# Shaping a nanobody against a bacterial DUF1902 protein

The target is a bacterial protein containing DUF1902, a domain of unknown function.

Target sequence: MKPLEFYVTAVWDAEAGVWVSESDIIGLHVEAASLDEFEAAAAELGPQLILENHITKRDLSQRSLSELIPWIKFHTPQRGGATAA

Starting nanobody: QVQLVESGGGLVQPGGSLRLSCAASGSSISFYILGWYRQAPGEQRESVASMYTSKDTNYADSVKGRFTISRDNAKNTVALQMNSLKPEDTAVYYCHAAKLRAYSLDEYWGQGTQVTVSS

The two are predicted to dock like this:
């Protein structure tokens, strides 16, 4: 089995004045005034949502708890191009 | 943080039953993956039963059909009903709670309760 890898991107919403999440984690919806608050919220909520929405009953029967530990990579916007996590 | 305290261990004859209970404090168990583990002398600690936040369960092959894990979120307790006990079930049984984190796993253990199956 491959590691459970997921991404969270902070996208600035100028109309609302907050950072909003864009992610492959189903159910993750974060809004925060700062990137620090954004990353803390996503790190807190992400693993629970991954367990609930991305881990099947078959995965639970076949993987130990250590094999369920998710990798959550944060992307932040940078000027003029793609961002490294 | 969560603290876990087991009870219900003891001496029982083969074929008998015991019910282990684990009282949790400090946090609600509804947010944790719950489990029971056991360790016999000279052996590694092994998973016996797990219950995920979805309430899906998993059991070691050696105990399937004989052991049942249950949780009571309102009382903040988790239990292990052990039926048809065998001498090979003799071990210290540990209550376990786990929470997945990005890149890590938070784990909390009880002190253990002895179960001895002997005639």
């Amino acid at each position: 089995m491959k590691p459970l890898e997921f991404y969270v991107t902070a996208v600035w919403d100028a109309e609302a004045g907050v950072w909003v999440s864009e992610s492959d984690i189903i159910g993750l919806h974060v809004e925060a005034a700062s990137l620090d608050e954004f990353e803390a919220a996503a790190a807190e909520l992400g693993p629970q949502l991954i367990l609930e929405n991305h881990i099947t009953k078959r995965d639970l029967s076949q993987r130990s708890l250590s094999e369920l530990i998710p990798w959550i990579k944060f992307h932040t916007p940078q000027r003029g191009g793609a961002t490294a996590a | 943080q969560v603290q876990l305290v087991e009870s219900g261990g003891g001496l029982v004859q083969p074929g008998g039953s015991l019910r282990l209970s684990c009282a949790a404090s400090g946090s609600s168990i509804s947010f944790y993956i719950l489990g029971w583990y056991r360790q016999a002398p000279g052996e590694q600690r092994e998973s016996v039963a797990s219950m995920y936040t979805s309430k899906d369960t998993n059991y070691a092959d050696s105990v399937k059909g004989r052991f049942t894990i249950s949780r009571d979120n309102a009382k903040n307790t988790v239990a292990l009903q052990m039926n048809s006990l065998k001498p090979e079930d003799t071990a210290v049984y540990y209550c376990h709670a786990a929470k997945l984190r990005a890149y890590s796993l938070d784990e909390y253990w009880g002190q253990g309760t002895q179960v001895t199956v002997s005639s």

The site spans the target's helices and loops from A43 to P70 and a strand from W71 to F74. Both chains are numbered sequentially, without an antibody numbering scheme. All structures and outcomes here are computed rather than measured, so real binding may differ.

Each mutant is compared with its parent, the best design so far. Replacements are always in the nanobody, mostly in its binding loops, CDR1, CDR2 and CDR3.

## 1. What do changes at 31 and 102–104 do?

This mutant combines F to L at position 31, A to V at 102, Y to V at 103 and S to R at 104. The predicted effect is strongly negative, and no reliable complex emerges. In the parent, CDR3's A102 and Y103 rest against target I72, and Y103 hydrogen bonds to the backbone of target P70 and I72. Disturbing that arrangement may matter, but no replacement can be singled out.

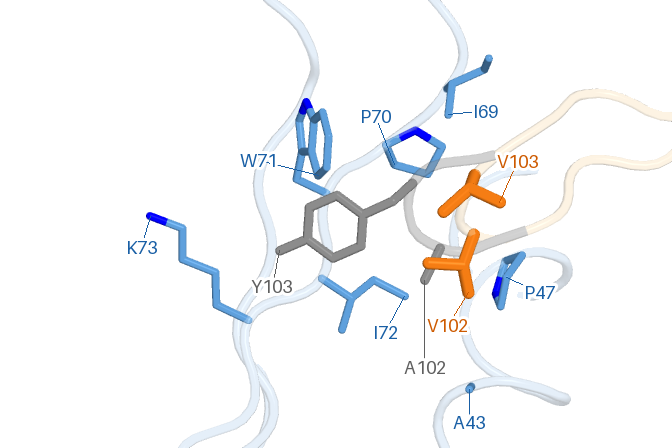
Y to V at 103 and A to V at 102 near target P70, W71 and I72, with old side chains gray, new ones orange and target residues blue. The close-ups each come from a single predicted structure, whose polar contacts are dashed; the text follows the consensus of the predictions, so the two can differ.

## 2. How does threonine suit position 104?

S to T at position 104 is predicted to be tolerated. Both side chains only graze target I69, so the added methyl group probably has little to do. Binder T53 loses contact with target L51 at no evident cost. The parent stays.

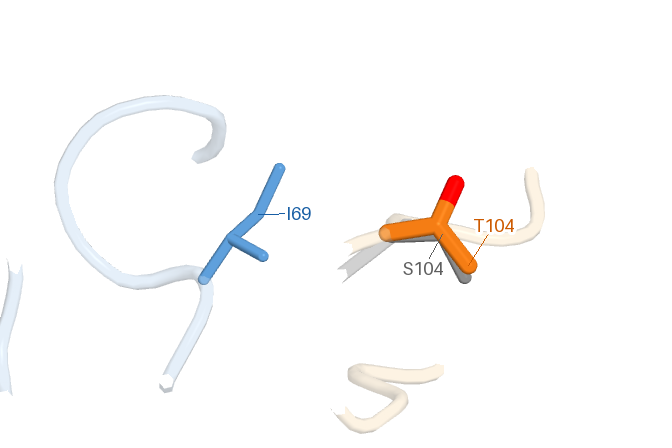
S to T at 104 beside target I69.

## 3. How does isoleucine suit position 102?

The predicted effect of A to I at position 102 is negative. Alanine touches target I72, while isoleucine also reaches A43, P47 and F74. However, binder Y103 loses its packing against target I72. The branched side chain may crowd the loop, so extra hydrophobic contact need not mean a better fit.

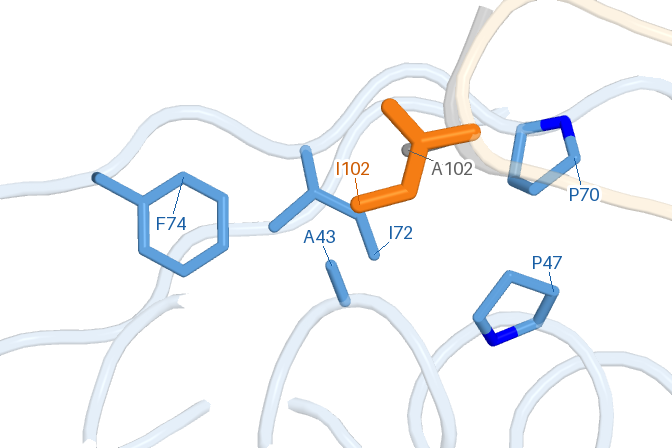
A to I at 102 among target A43, P47, I72 and F74.

## 4. What do aliphatic residues at 33, 101, 103 and 104 do?

Together, I to L at position 33, R to L at 101, Y to I at 103 and S to I at 104 are predicted to be severely damaging. The parent's I33 lies against target L51 and L65, and its R101 forms a salt bridge with target E44. Leucine cannot make that bridge, but the mutant has no dependable placement from which to identify a cause.

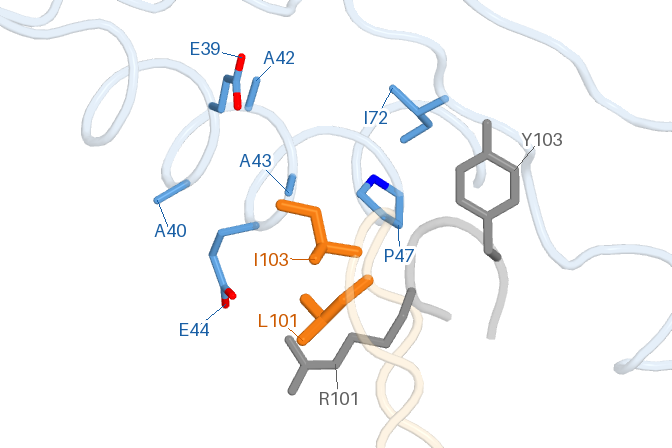
Y to I at 103 and R to L at 101, overlaid on the parent's pose near target E44, P47 and I72.

## 5. What follows from changing 53 along with CDR3?

With T to I at position 53, R to F at 101, Y to R at 103 and S to N at 104, the predicted effect is strongly negative. The binding arrangement becomes uncertain. The mutant alters residues that meet target L51, E44 and the W71–I72 strand all at once, so their contributions cannot be separated.

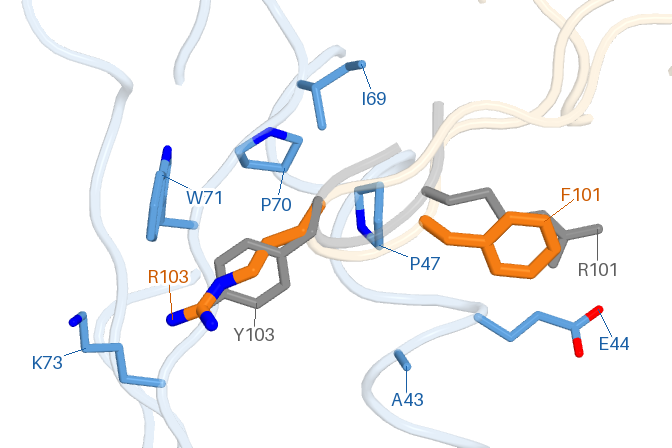
Y to R at 103 and R to F at 101 near target E44, P47, P70 and W71.

## 6. What do changes at 33, 96, 100 and 104 do?

The combination of I to N at position 33, H to Y at 96, L to Y at 100 and S to V at 104 is predicted to be highly damaging. No convincing complex is found. The parent's L100 nestles among target L51, L68 and I69, with binder I33 sharing L51. A bulky ring and a polar amide may suit this greasy patch poorly, though neither is tested alone.

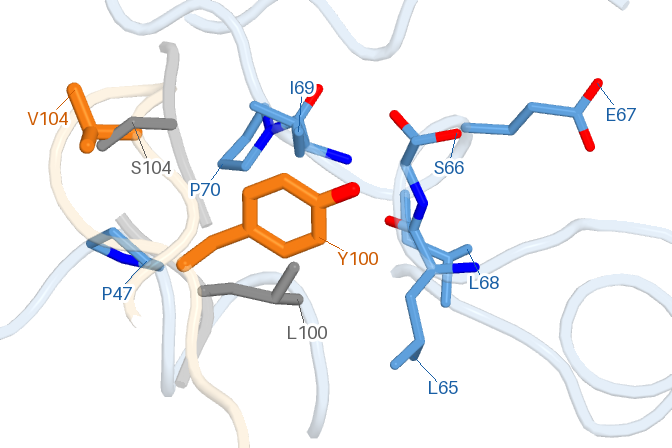
L to Y at 100 and S to V at 104, overlaid on the parent's pose near target L65, L68 and I69.

## 7. How does arginine suit position 103?

Y to R at position 103 is predicted to be damaging. Arginine keeps the backbone hydrogen bond with target P70 and the packing on W71. It gives up both of tyrosine's interactions with target I72, the packing and the hydrogen bond, and brings a positive charge to a largely nonpolar strand.

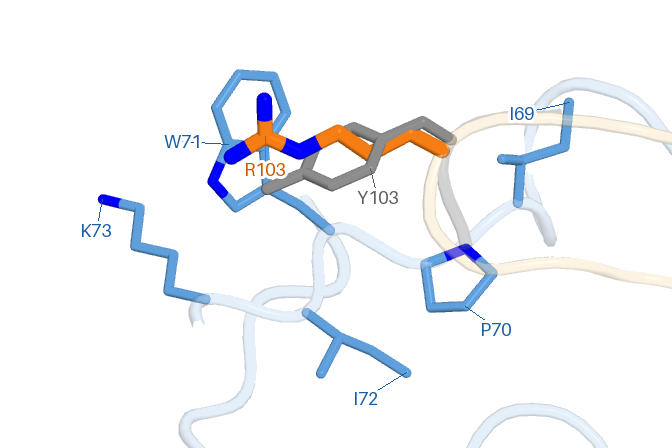
Y to R at 103 beside target P70, W71, I72 and K73.

## 8. What do changes at 52, 101, 102 and 105 do?

For Y to W at position 52, R to L at 101, A to W at 102 and L to Q at 105, the predicted effect is strongly negative. The nanobody cannot be placed reliably. In the parent, Y52 leans on target L60, and L105 covers target L65 and I69. Crowding by tryptophan and the loss of a hydrophobic leucine are both plausible causes.

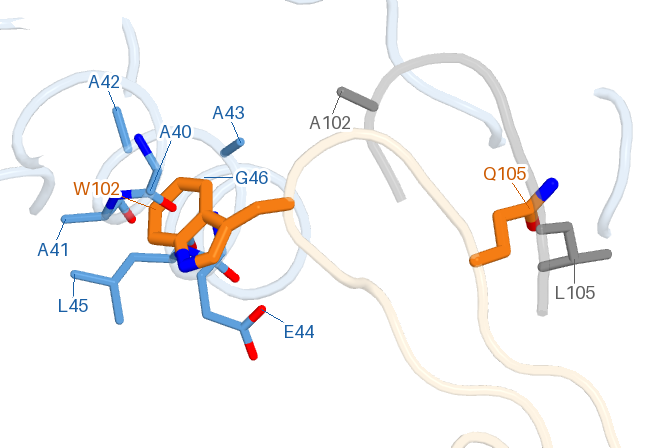
A to W at 102 and L to Q at 105, overlaid on the parent's pose near target A40, A43 and E44.

## 9. How does glutamine suit position 103?

Y to Q at position 103 is predicted to be tolerated, and the parent stays. Like arginine, glutamine retains the interactions with target P70 and W71 and loses those with I72. Losing I72 therefore cannot by itself explain arginine's result. Charge may be the difference, since the target's K73 is nearby.

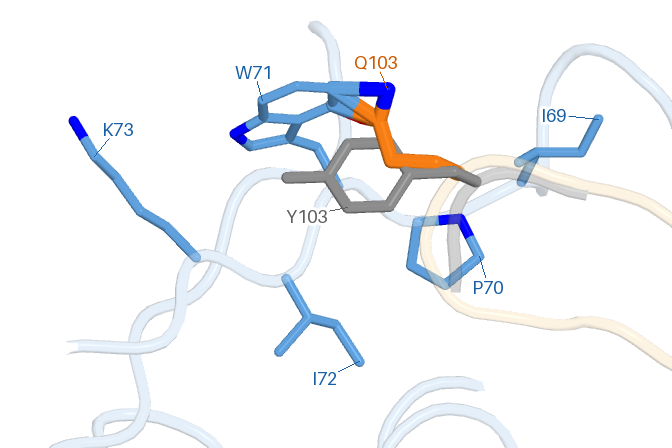
Y to Q at 103 beside target P70, W71, I72 and K73.

## 10. How does valine suit position 103?

On its own, Y to V at position 103 is predicted to be severely damaging, leaving no trustworthy complex. Valine is short and branches next to the backbone, so it may fail to lie along target W71 as tyrosine, glutamine and arginine do. This replacement could be enough to account for mutant 1.

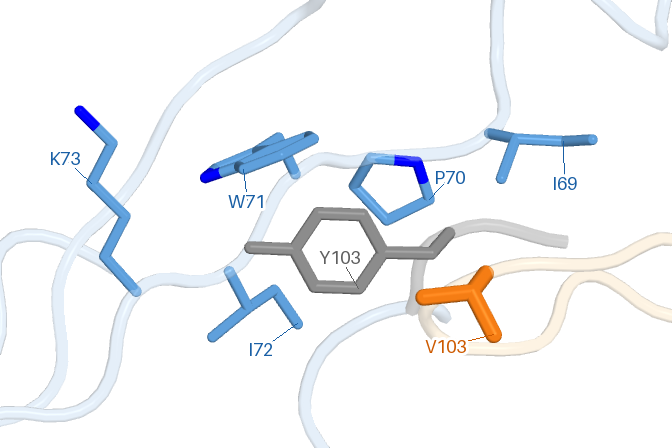
Y to V at 103 beside target P70, W71 and I72.

## 11. How does serine suit position 101?

The predicted effect of R to S at position 101 is negative. The salt bridge with target E44 disappears, and serine only brushes target P47, I69 and P70. Binder Y103 also stops packing on target I72. The cost could come from the missing charge or from a shift in CDR3.

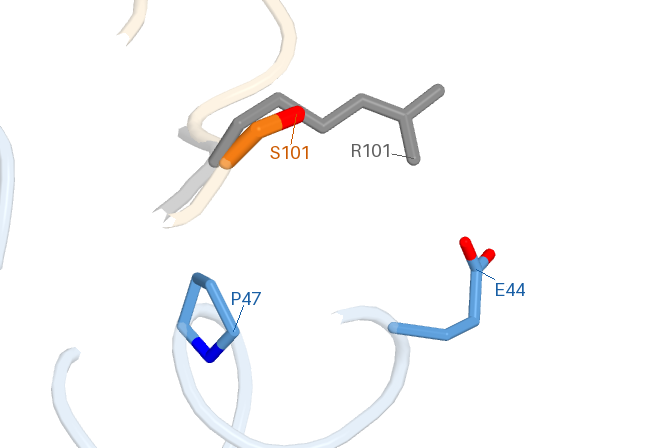
R to S at 101 near target E44 and P47.

## 12. How does asparagine suit position 32?

Y to N at position 32 is predicted to be advantageous, and this mutant becomes the parent. The CDR1 tyrosine has no consistent target contact, whereas asparagine settles against target L51, perhaps because it is smaller.

Binder T53 leaves target L51, and binder L100 trades target L68 for P70. Binder R101 also loses its salt bridge with target E44, so that bridge appears dispensable here.

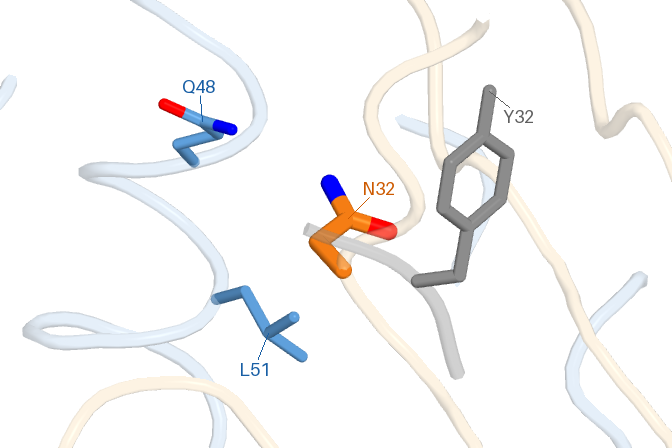
Y to N at 32 beside target Q48 and L51.

## 13. How does proline suit position 102?

For A to P at position 102, the predicted effect is positive, and proline is carried forward alongside N32. It keeps alanine's contact with target I72 and adds A43. Its ring restricts the backbone, which may hold CDR3 in a suitable shape.

Elsewhere, binder D56 packs on target L60, and binder N58 hydrogen bonds to L60's backbone and touches target S61. Binder N32 and I33 lose target L51, and I33 also loses L65.

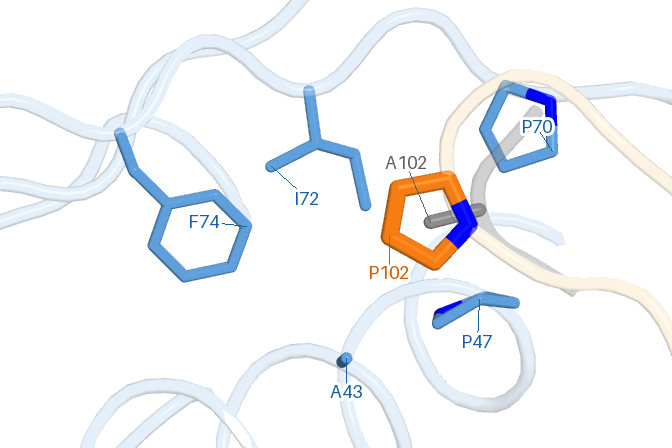
A to P at 102 among target A43, P47, I72 and F74.

## 14. How does valine suit position 102?

P to V at position 102 is predicted to be highly damaging. Valine keeps target A43 and I72 and adds P47. New contacts appear in CDR1 and CDR2, while binder D56 and N58 lose those gained with proline. These exchanges do not clearly explain so large a drop. Valine and isoleucine both branch beside the backbone, which suggests that this position dislikes that shape.

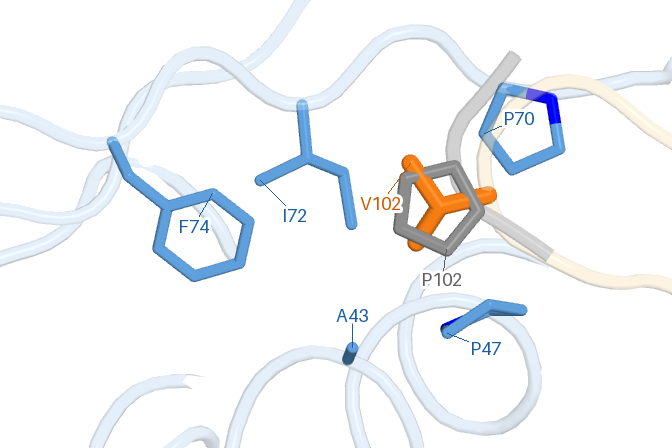
P to V at 102 among target A43, P47 and I72.

## 15. How does proline suit position 101?

R to P at position 101 has a strongly negative predicted effect, with no credible binding arrangement. The parent's arginine now only skims target P47, I69 and P70, so lost contacts explain little. A proline directly before binder P102 may force the loop into an unsuitable shape.

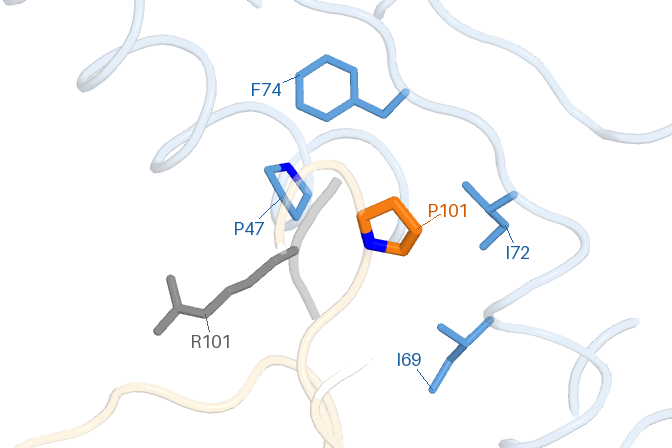
R to P at 101 near target P47, I69 and I72.

## 16. How does leucine suit position 104?

S to L at position 104 is predicted to be tolerated, leaving the parent in place. Like serine and threonine, leucine only grazes target I69. Gains elsewhere, including a hydrogen bond from binder N32 to target Q48, come with lost packing on target E52 and S61. Position 104 appears peripheral.

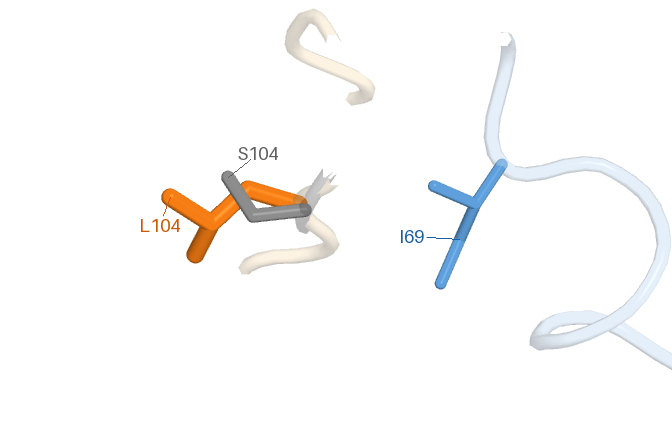
S to L at 104 beside target I69.

## 17. What do changes at 30, 52, 56 and 104 do?

Together, S to R at position 30, Y to V at 52, D to Y at 56 and S to T at 104 are predicted to be advantageous, and all are carried forward.

In CDR2, V52 touches target L51 as well as L60. Binder Y56 keeps aspartate's packing on target K57 and L60, extends to target I55 and T56, and hydrogen bonds to I55's backbone. Binder N32 engages target Q48 and L51, while binder N58 loses target L60 and S61.

Binder R30 and T104 remain marginal, near target E44 and I69 respectively. The CDR2 pair is thus the likeliest source of the gain, though no mutant isolates it.

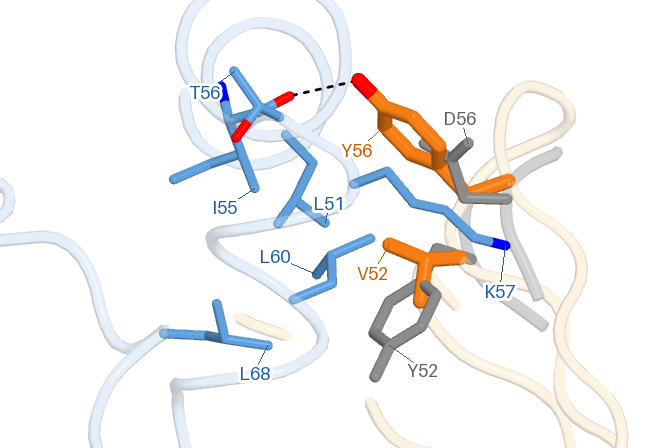
D to Y at 56 and Y to V at 52 beside target L51, I55, T56, K57 and L60.

## 18. How does phenylalanine suit position 53?

T to F at position 53 is predicted to be severely damaging. Threonine fits against target Q48, L51 and E52, whereas phenylalanine keeps only Q48 and E52. Earlier mutants lose this L51 contact harmlessly, so the likelier problem is a large ring crowding the helix.

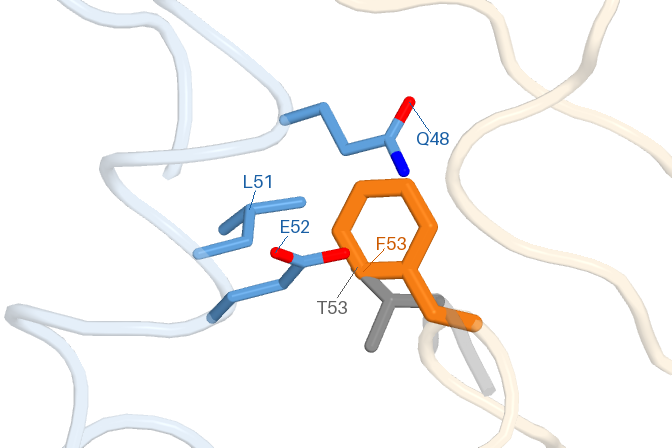
T to F at 53 beside target Q48, L51 and E52.

## What does this target want from a binder?

The best design is mutant 17, with a confidently modelled interface and a far better prediction than the start. It carries R30, N32, V52, Y56, P102 and T104.

Final nanobody: QVQLVESGGGLVQPGGSLRLSCAASGSSIRFNILGWYRQAPGEQRESVASMVTSKYTNYADSVKGRFTISRDNAKNTVALQMNSLKPEDTAVYYCHAAKLRPYTLDEYWGQGTQVTVSS

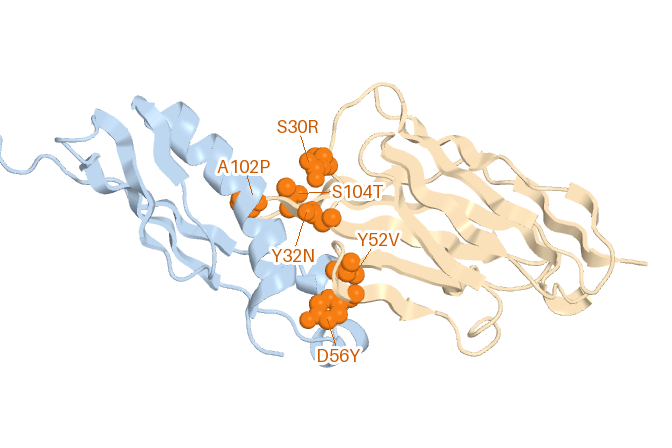
The final complex, with the target pale blue, the nanobody pale orange and side chains that differ from the start as orange spheres.

The predictions favor hydrophobic cover for target L51, L60, L65, L68 and I69, supplied by binder V52, L100 and L105. Beside the target's Q48 and L51, they favor compact polar residues, binder N32 and T53. Binder Y56 lies along target I55 to K57, and binder K99 pairs with target E44.

At the strand, they favor proline at binder position 102, against target A43 and I72. Position 103 suits a longer uncharged residue, tyrosine or glutamine, that packs on target W71 while its backbone pairs with P70. Position 101 is best left as arginine, and 104 is permissive.

The choices predicted to be damaging are valine or isoleucine at 102, valine or arginine at 103, serine or proline at 101, and phenylalanine at 53. On this target, the predictions favor a suitable shape over simply adding contacts.